Antibody mutations and binding to exodeoxyribonuclease 7 small subunit

Target, bacterial exodeoxyribonuclease 7 small subunit: MTTETPVEEMSFETAMQELERVVDQLERGDVALDASISLYERGAALKKRCEDELKRAEEKVAAITLDANGQPTGTQPLDAG

Starting antibody Fv and first reference, with heavy (HC) and light (LC) chains each numbered sequentially: VH: QVQLVQSGAEVKKPGASVKVSCKAFGYTFTYYVIHWVRQAPGQGLEWVGWIIPLFDISRYAQKFQGRVTMTRDTSISTAYMELSRLRSDDTAVYYCARGAQGFMRVFASWGQGTMVTVSS VL: DIQMTQSPSSVSASVGDRVTIACQASQYISNYLNWYQQRPGKAPQLLIYKASTLHSGVPSRFSGSGSGTDFTLTINSLQPEDFATYYCQQAYSSPVTFGGGTKLEIK

Backbone model:
Amino acid sequence: MTTETPVEEMSFETAMQELERVVDQLERGDVALDASISLYERGAALKKRCEDELKRAEEKVAAITLDANGQPTGTQPLDAG
Amino acid sequence: QVQLVQSGAEVKKPGASVKVSCKAFGYTFTYYVIHWVRQAPGQGLEWVGWIIPLFDISRYAQKFQGRVTMTRDTSISTAYMELSRLRSDDTAVYYCARGAQGFMRVFASWGQGTMVTVSS
Amino acid sequence: DIQMTQSPSSVSASVGDRVTIACQASQYISNYLNWYQQRPGKAPQLLIYKASTLHSGVPSRFSGSGSGTDFTLTINSLQPEDFATYYCQQAYSSPVTFGGGTKLEIK
Repeated sequence: MTTETPVEEMSFETAMQELERVVDQLERGDVALDASISLYERGAALKKRCEDELKRAEEKVAAITLDANGQPTGTQPLDAG
Repeated sequence: QVQLVQSGAEVKKPGASVKVSCKAFGYTFTYYVIHWVRQAPGQGLEWVGWIIPLFDISRYAQKFQGRVTMTRDTSISTAYMELSRLRSDDTAVYYCARGAQGFMRVFASWGQGTMVTVSS
Repeated sequence: DIQMTQSPSSVSASVGDRVTIACQASQYISNYLNWYQQRPGKAPQLLIYKASTLHSGVPSRFSGSGSGTDFTLTINSLQPEDFATYYCQQAYSSPVTFGGGTKLEIK
């Protein structure tokens, strides 16, 4: 992997694209042991980033819905935490 | 000492679902792909799909898309394959197999197989 | 999808014979071709990967050759434990695909 963009700085879309690239590299096979381990570790980090960004987006939508209506929802209170 | 131990035989009616487990021993479970391959009685081998346990990412053969779900529990080094809306032609032995390090599409170690019988 | 065609579908042979099994891919697969042995009632076992590399513990009477689209598994000096079904499998592209199998029966 020659790209040095920190995973923690990636957008959801970039992290998803990079994760797909890691999977494609693993599927090709015929990689050295060290490279294979590195690809697995990078993929795990990318997967975590995708999940974190999705969760942040979900929390943002919940907060906006309450704000926009000015009333509590019957199903999802504003996240305090 | 790589070993894959699968759950026992299952008998199901058409329309039901089955979930087969594959417990891994003797290696670092999360660093290897697990494939699922099936074999109908008297027939050849048919690839169902794979899961990468570390990522929890799966890809399935087109024939099974929409009916199969592959999952895993990394805390007990176990992979699962669930096949839904069973038909009689799903009757087969289902194998899990581990890919080789750096050769994901080489099936180096196989479970003992799980017979799934679908009958009316 | 890449189709894999094996021939013959079955063969009868005697202990000590040399047996050759062919596998043909519907398109170029370089040397990404694996062979498996399946004894009756057992799971398949890897014999050969990358066309010609013997898996650890496989007897030297087994050999593989070929590249591109045409591949061969050869068993020299056939033994009673070699009666089994043999499968080729391409590892070149997704989805991985298997040949239809060759059943080897010992006379």

All structures and binding effects described here are computed, not measured.

1. Does HC Ile57Thr, at a CDR-H2 position resting against target Leu19, make the antibody a weaker binder? Not weaker, just about equivalent in the prediction, so the reference stays. The threonine hydrogen-bonds to target Lys47, while HC Phe55 shifts toward that lysine and away from target Val22, Val23 and Leu26. The gains and losses may cancel.

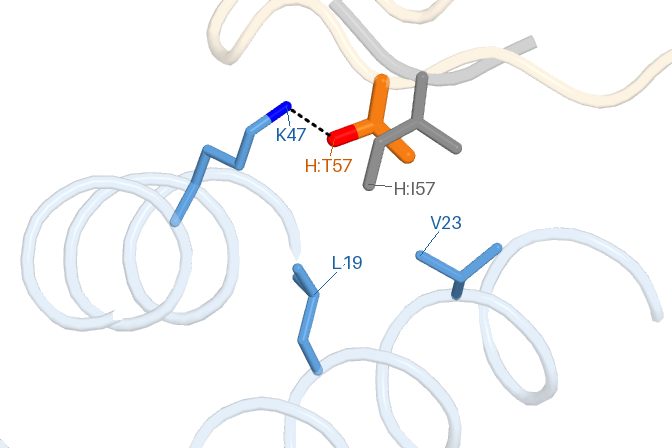
HC Ile57Thr near target Leu19, Val23 and Lys47, with the old side chain gray, the new one orange and target residues blue. These views use one predicted model apiece and draw its polar contacts as dashes; the text goes by what most predictions agree on, which may be fewer bonds.

2. HC Tyr32 in CDR-H1 grazes target Tyr40, and HC Phe55 in CDR-H2 nestles among target Val22, Val23, Leu26, Tyr40, Gly43 and Ala44. Does HC Tyr32Phe/Phe55Trp impair binding? No; predicted binding is left about intact, and the reference stands. The tryptophan adds target Leu19 and a hydrogen bond to the target Tyr40 backbone. Losses elsewhere, including the salt bridge from HC Arg59 to target Asp24, may offset this.

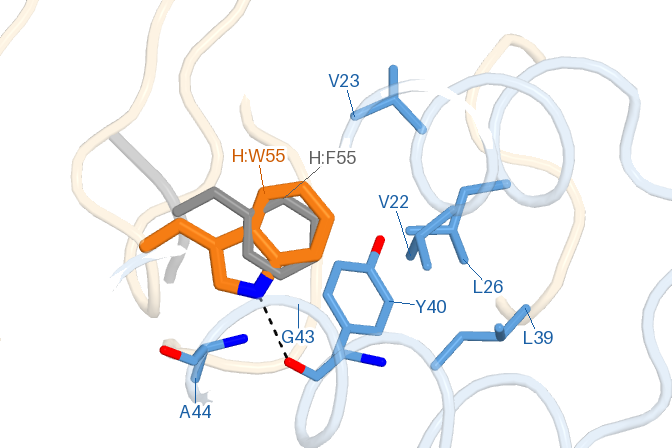
HC Phe55Trp among target Val22, Val23, Leu26, Tyr40 and Ala44.

3. Does HC Arg59Gln, replacing a CDR-H2 residue salt-bridged to target Asp24 and Glu27, weaken or strengthen binding? It greatly weakens predicted binding and is dropped. The antibody cannot be placed reliably, but neutral glutamine cannot form salt bridges, which suggests this acidic patch needs a positive partner.

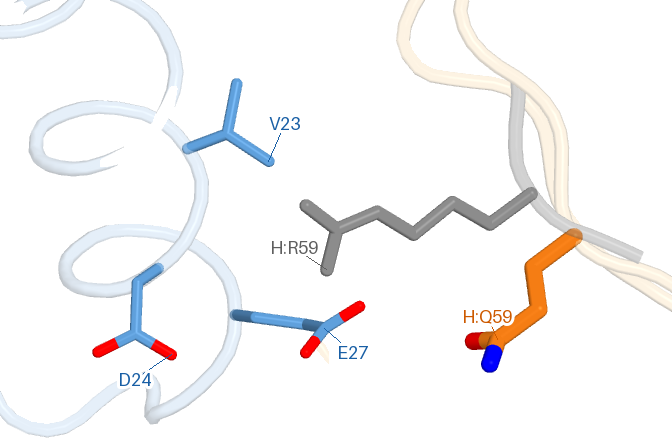
HC Arg59Gln beside target Val23, Asp24 and Glu27.

4. Does HC Ile57Val, shortening the side chain that meets target Leu19, weaken or strengthen the grip? Neither; the modelled grip is essentially unchanged, and the reference stays. Valine only brushes target Val23 and Lys47, and HC Phe55 shifts as in round 1. The isoleucine's contact appears dispensable.

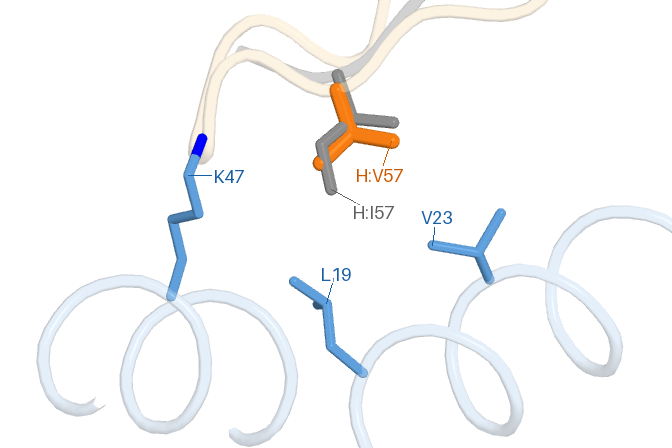
HC Ile57Val near target Leu19, Val23 and Lys47.

5. HC Ile57 touches target Leu19, while HC Gly102 in CDR-H3 hydrogen-bonds backbone to backbone with target Asp30 and Val31. With HC Ile57Glu/Gly102Arg, is binding tightened or loosened? Loosened, by the look of the prediction, so neither is kept. No dependable structure emerges. Glutamate may suit its nonpolar neighbor poorly, or arginine may crowd the backbone pairing; the effects cannot be separated.

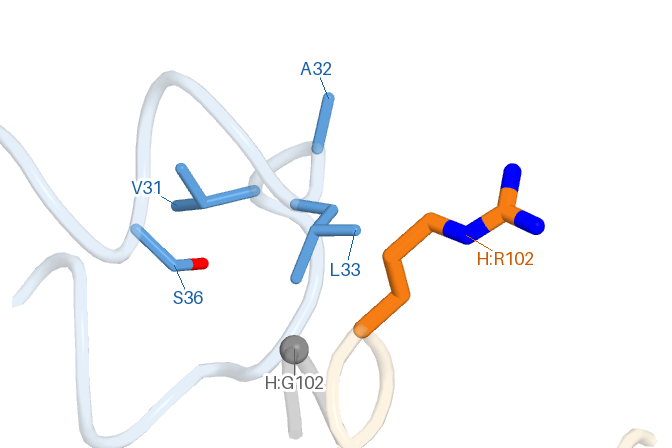
HC Gly102Arg beside target Val31, Ala32, Leu33 and Ser36.

6. Does HC Leu54Met, where CDR-H2 lies against target Tyr40 and Ala44, make a weaker binder? Not weaker; it is predicted to be stronger, in fact, and becomes the reference. Methionine keeps the same partners, and HC Tyr31 gains contact with target Ile37. The flexible, unbranched side chain may let the loops settle better against this helix.

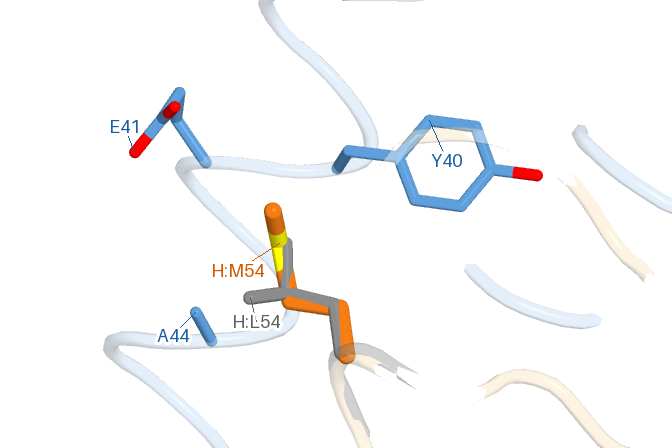
HC Leu54Met against target Tyr40, Glu41 and Ala44.

7. Does HC Asp56Arg, at a CDR-H2 position just within reach of target Lys47, impair binding? Yes, predicted binding is severely impaired, and aspartate stays. Arginine puts a positive charge close to that lysine where there was a negative one, so repulsion is the likely cause.

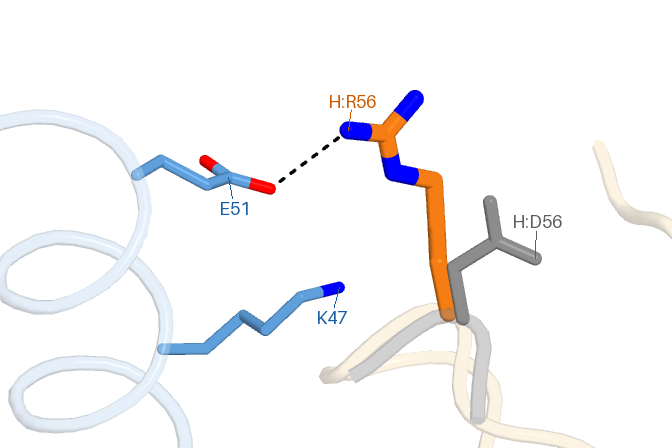
HC Asp56Arg near target Lys47 and Glu51.

8. HC Tyr31 in CDR-H1 contacts target Ile37 and Tyr40 and hydrogen-bonds to target Glu41; HC Met104 in CDR-H3 covers target Leu26 and Glu27. Does HC Tyr31Leu/Met104Leu weaken or strengthen binding? It sharply weakens computed binding and is set aside. The bound arrangement is uncertain. Losing tyrosine's ring and hydroxyl, methionine's reach, or both could be responsible.

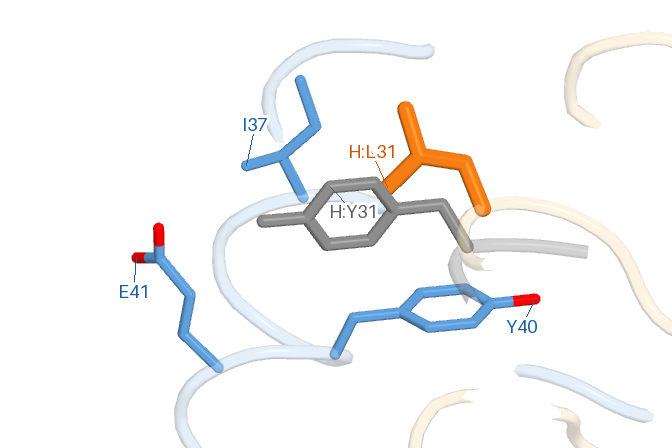
HC Tyr31Leu beside target Ile37, Tyr40 and Glu41.

9. HC Phe55 spans target Leu19, Val22, Val23 and Leu26 on one helix and target Tyr40, Gly43 and Ala44 on the next. Does HC Phe55Ile weaken or strengthen the grip? It weakens the expected grip drastically, so phenylalanine stays. The new contacts are unresolved, but a smaller, branched side chain probably cannot fill this groove as a ring does.

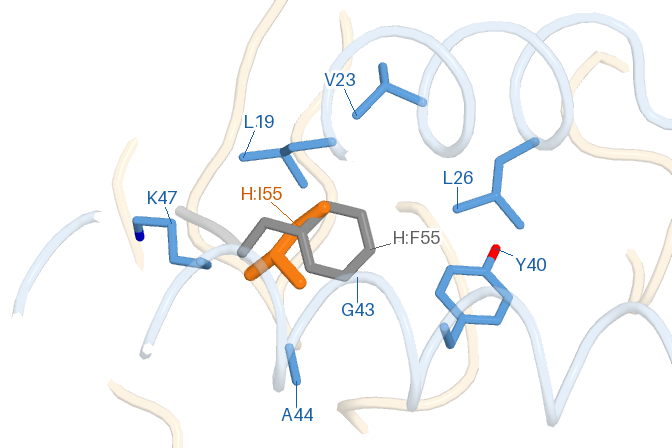
HC Phe55Ile among target Leu19, Val23, Leu26, Tyr40 and Ala44.

10. HC Arg105 in CDR-H3 meets target Glu27 through packing, a salt bridge and a hydrogen bond to its backbone. With HC Arg105His, is binding tightened or loosened? Tightened, according to the prediction, and this becomes the reference. Histidine still touches and hydrogen-bonds to target Glu27. New hydrogen bonds join LC Tyr32 to target Asp30 and the HC Gly102 backbone to target Ser36, although CDR-H2 loses some packing. The more compact residue may let neighboring loops seat better.

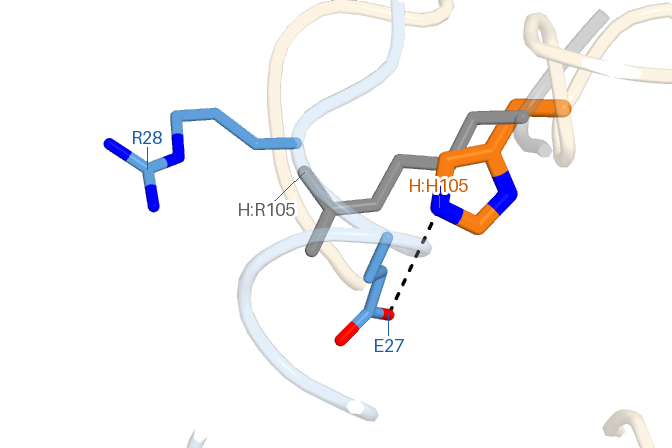
HC Arg105His beside target Glu27 and Arg28.

11. Does HC Phe103Tyr, on a CDR-H3 ring lying against target Asp30, make a weaker binder? Yes, a far weaker one in the prediction, and it is not kept. The ring still meets target Asp30, but LC Tyr32 loses its hydrogen bond there. The added hydroxyl may disturb that pairing, though the contacts hardly explain so large a loss.

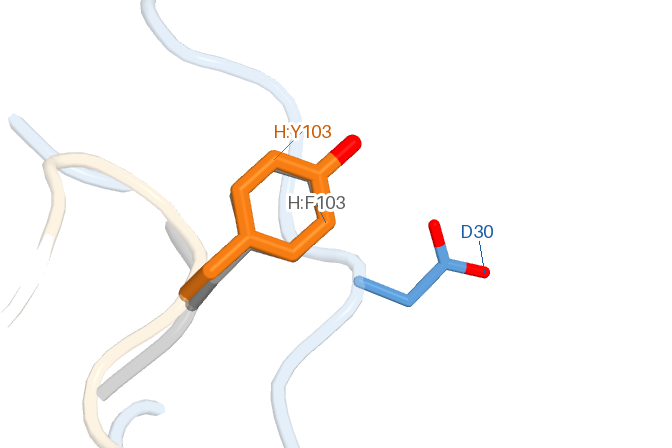
HC Phe103Tyr against target Asp30.

12. Does HC Ile52Val, trimming a CDR-H2 residue that sits on target Val23, impair binding? Yes, computed binding is badly impaired, and the reference holds. No trustworthy placement is found. Valine may be too short to maintain the nonpolar contact.

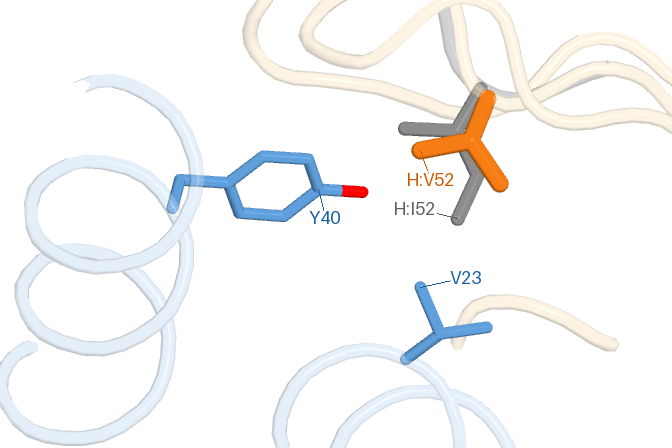
HC Ile52Val laid onto the reference's pose, with target Val23 and Tyr40.

13. Does HC Tyr32Trp, at a position that only skims target Tyr40, weaken or strengthen binding? It weakens predicted binding greatly and is dropped. With the complex poorly defined, one can only suspect that the larger ring crowds the surrounding loops.

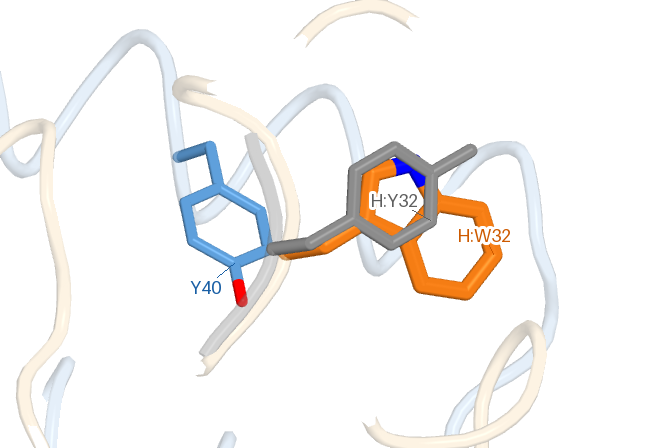
HC Tyr32Trp near target Tyr40.

14. HC Tyr32 lightly touches target Tyr40, and HC His105 contacts and hydrogen-bonds to target Glu27. Does HC Tyr32His/His105Lys weaken or strengthen the grip? It strengthens the modelled grip, and both mutations enter the reference. HC His32 remains at the fringe of target Tyr40, while HC Lys105 hydrogen-bonds to the target Glu27 backbone. A positive charge near this acidic surface may help, but neither mutation can be credited alone.

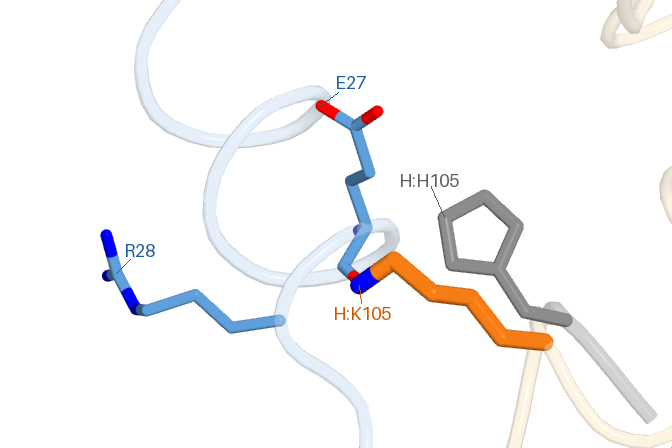
HC His105Lys beside target Glu27 and Arg28.

15. With HC Val33Leu, at a CDR-H1 position in marginal contact with target Tyr40, is binding tightened or loosened? Much loosened, going by the prediction, so valine stays. Target Tyr40 gains hydrogen bonds with the backbones of HC Leu33 and HC Tyr31, plus contact with HC Met104, which leaves target Glu27. These contacts do not readily explain the loss; the extra bulk may strain the loops.

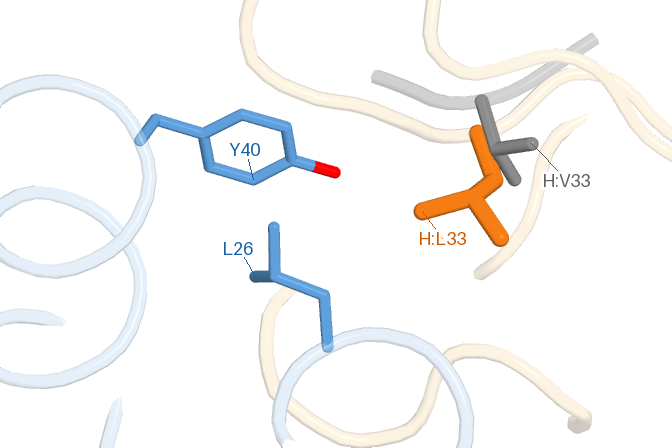
HC Val33Leu near target Leu26 and Tyr40.

16. HC Ile52 rests on target Val23, and HC Phe55 fills the adjacent groove between the helices. Does HC Ile52Leu/Phe55Trp make a weaker binder? Yes, it is predicted to be far weaker, and neither mutation is kept. Its contacts cannot be assigned with confidence. Tryptophan is tolerated in round 2, so leucine's different branching is a suspect, but the combination or the changed reference could also matter.

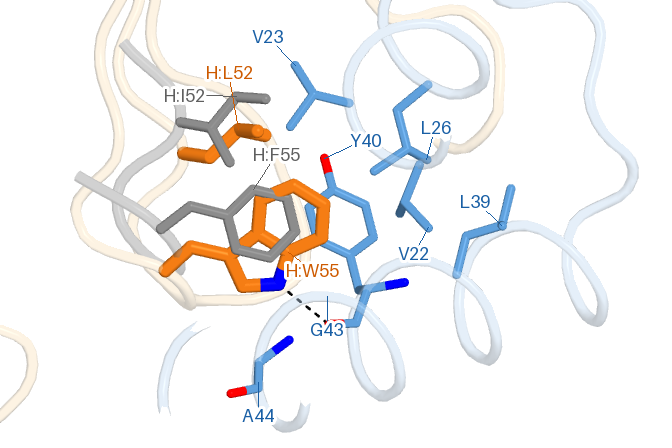
HC Ile52Leu/Phe55Trp among target Val22, Val23, Leu26, Tyr40 and Ala44.

17. Does HC Ile52Met, replacing the isoleucine against target Val23, impair binding? No; expected binding is essentially intact, and the reference is unchanged. Methionine keeps that contact and also reaches target Leu26. Its length and flexibility may let it fill the space that isoleucine occupies.

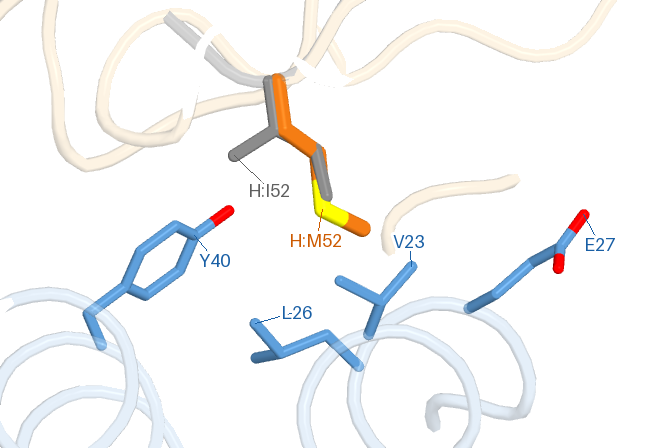
HC Ile52Met near target Val23, Leu26, Glu27 and Tyr40.

The best design overall is the reference from round 14. It carries HC Tyr32His/Leu54Met/Arg105Lys relative to the start and is predicted to bind far better.

Its sequence: VH: QVQLVQSGAEVKKPGASVKVSCKAFGYTFTYHVIHWVRQAPGQGLEWVGWIIPMFDISRYAQKFQGRVTMTRDTSISTAYMELSRLRSDDTAVYYCARGAQGFMKVFASWGQGTMVTVSS VL: DIQMTQSPSSVSASVGDRVTIACQASQYISNYLNWYQQRPGKAPQLLIYKASTLHSGVPSRFSGSGSGTDFTLTINSLQPEDFATYYCQQAYSSPVTFGGGTKLEIK

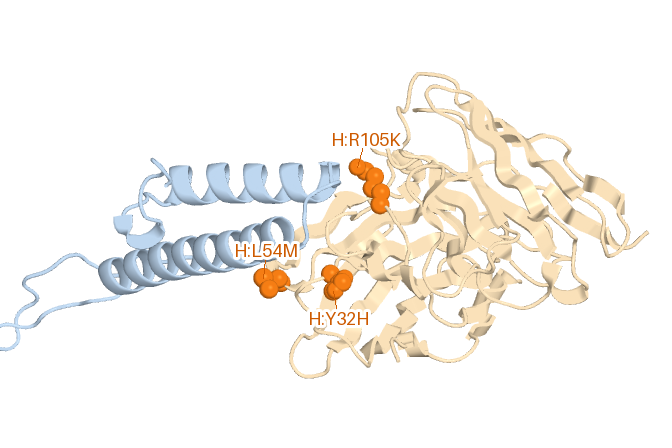
The whole final complex, with the target pale blue, the antibody pale orange and side chains that differ from the start as orange spheres.

The predictions favor a binder that covers the nonpolar face of the target's helices. An aromatic ring at HC 55 fills the groove, isoleucine or methionine at HC 52 meets target Val23, and methionine at HC 54 lies on target Tyr40 and Ala44. HC 57 is more forgiving, accepting isoleucine, valine or threonine. HC Tyr31, Gly102 and Met104 seem worth keeping, though each is changed only as part of a pair.

Around that core, the predictions favor positive or hydrogen-bonding partners for the target's acidic residues. HC Arg59 pairs with target Glu20, Asp24 and Glu27, while LC Lys50 and LC Tyr32, both left unmutated, engage target Asp30. At HC 105, histidine outranks arginine, and lysine together with HC His32 does better still.

They disfavor losing the charge at HC 59, placing arginine at HC 56 beside target Lys47, and shrinking HC 52 to valine or HC 55 to isoleucine. They also warn against added bulk in the form of HC Trp32, HC Leu33 or HC Tyr103, even where the original residue makes little contact with the target.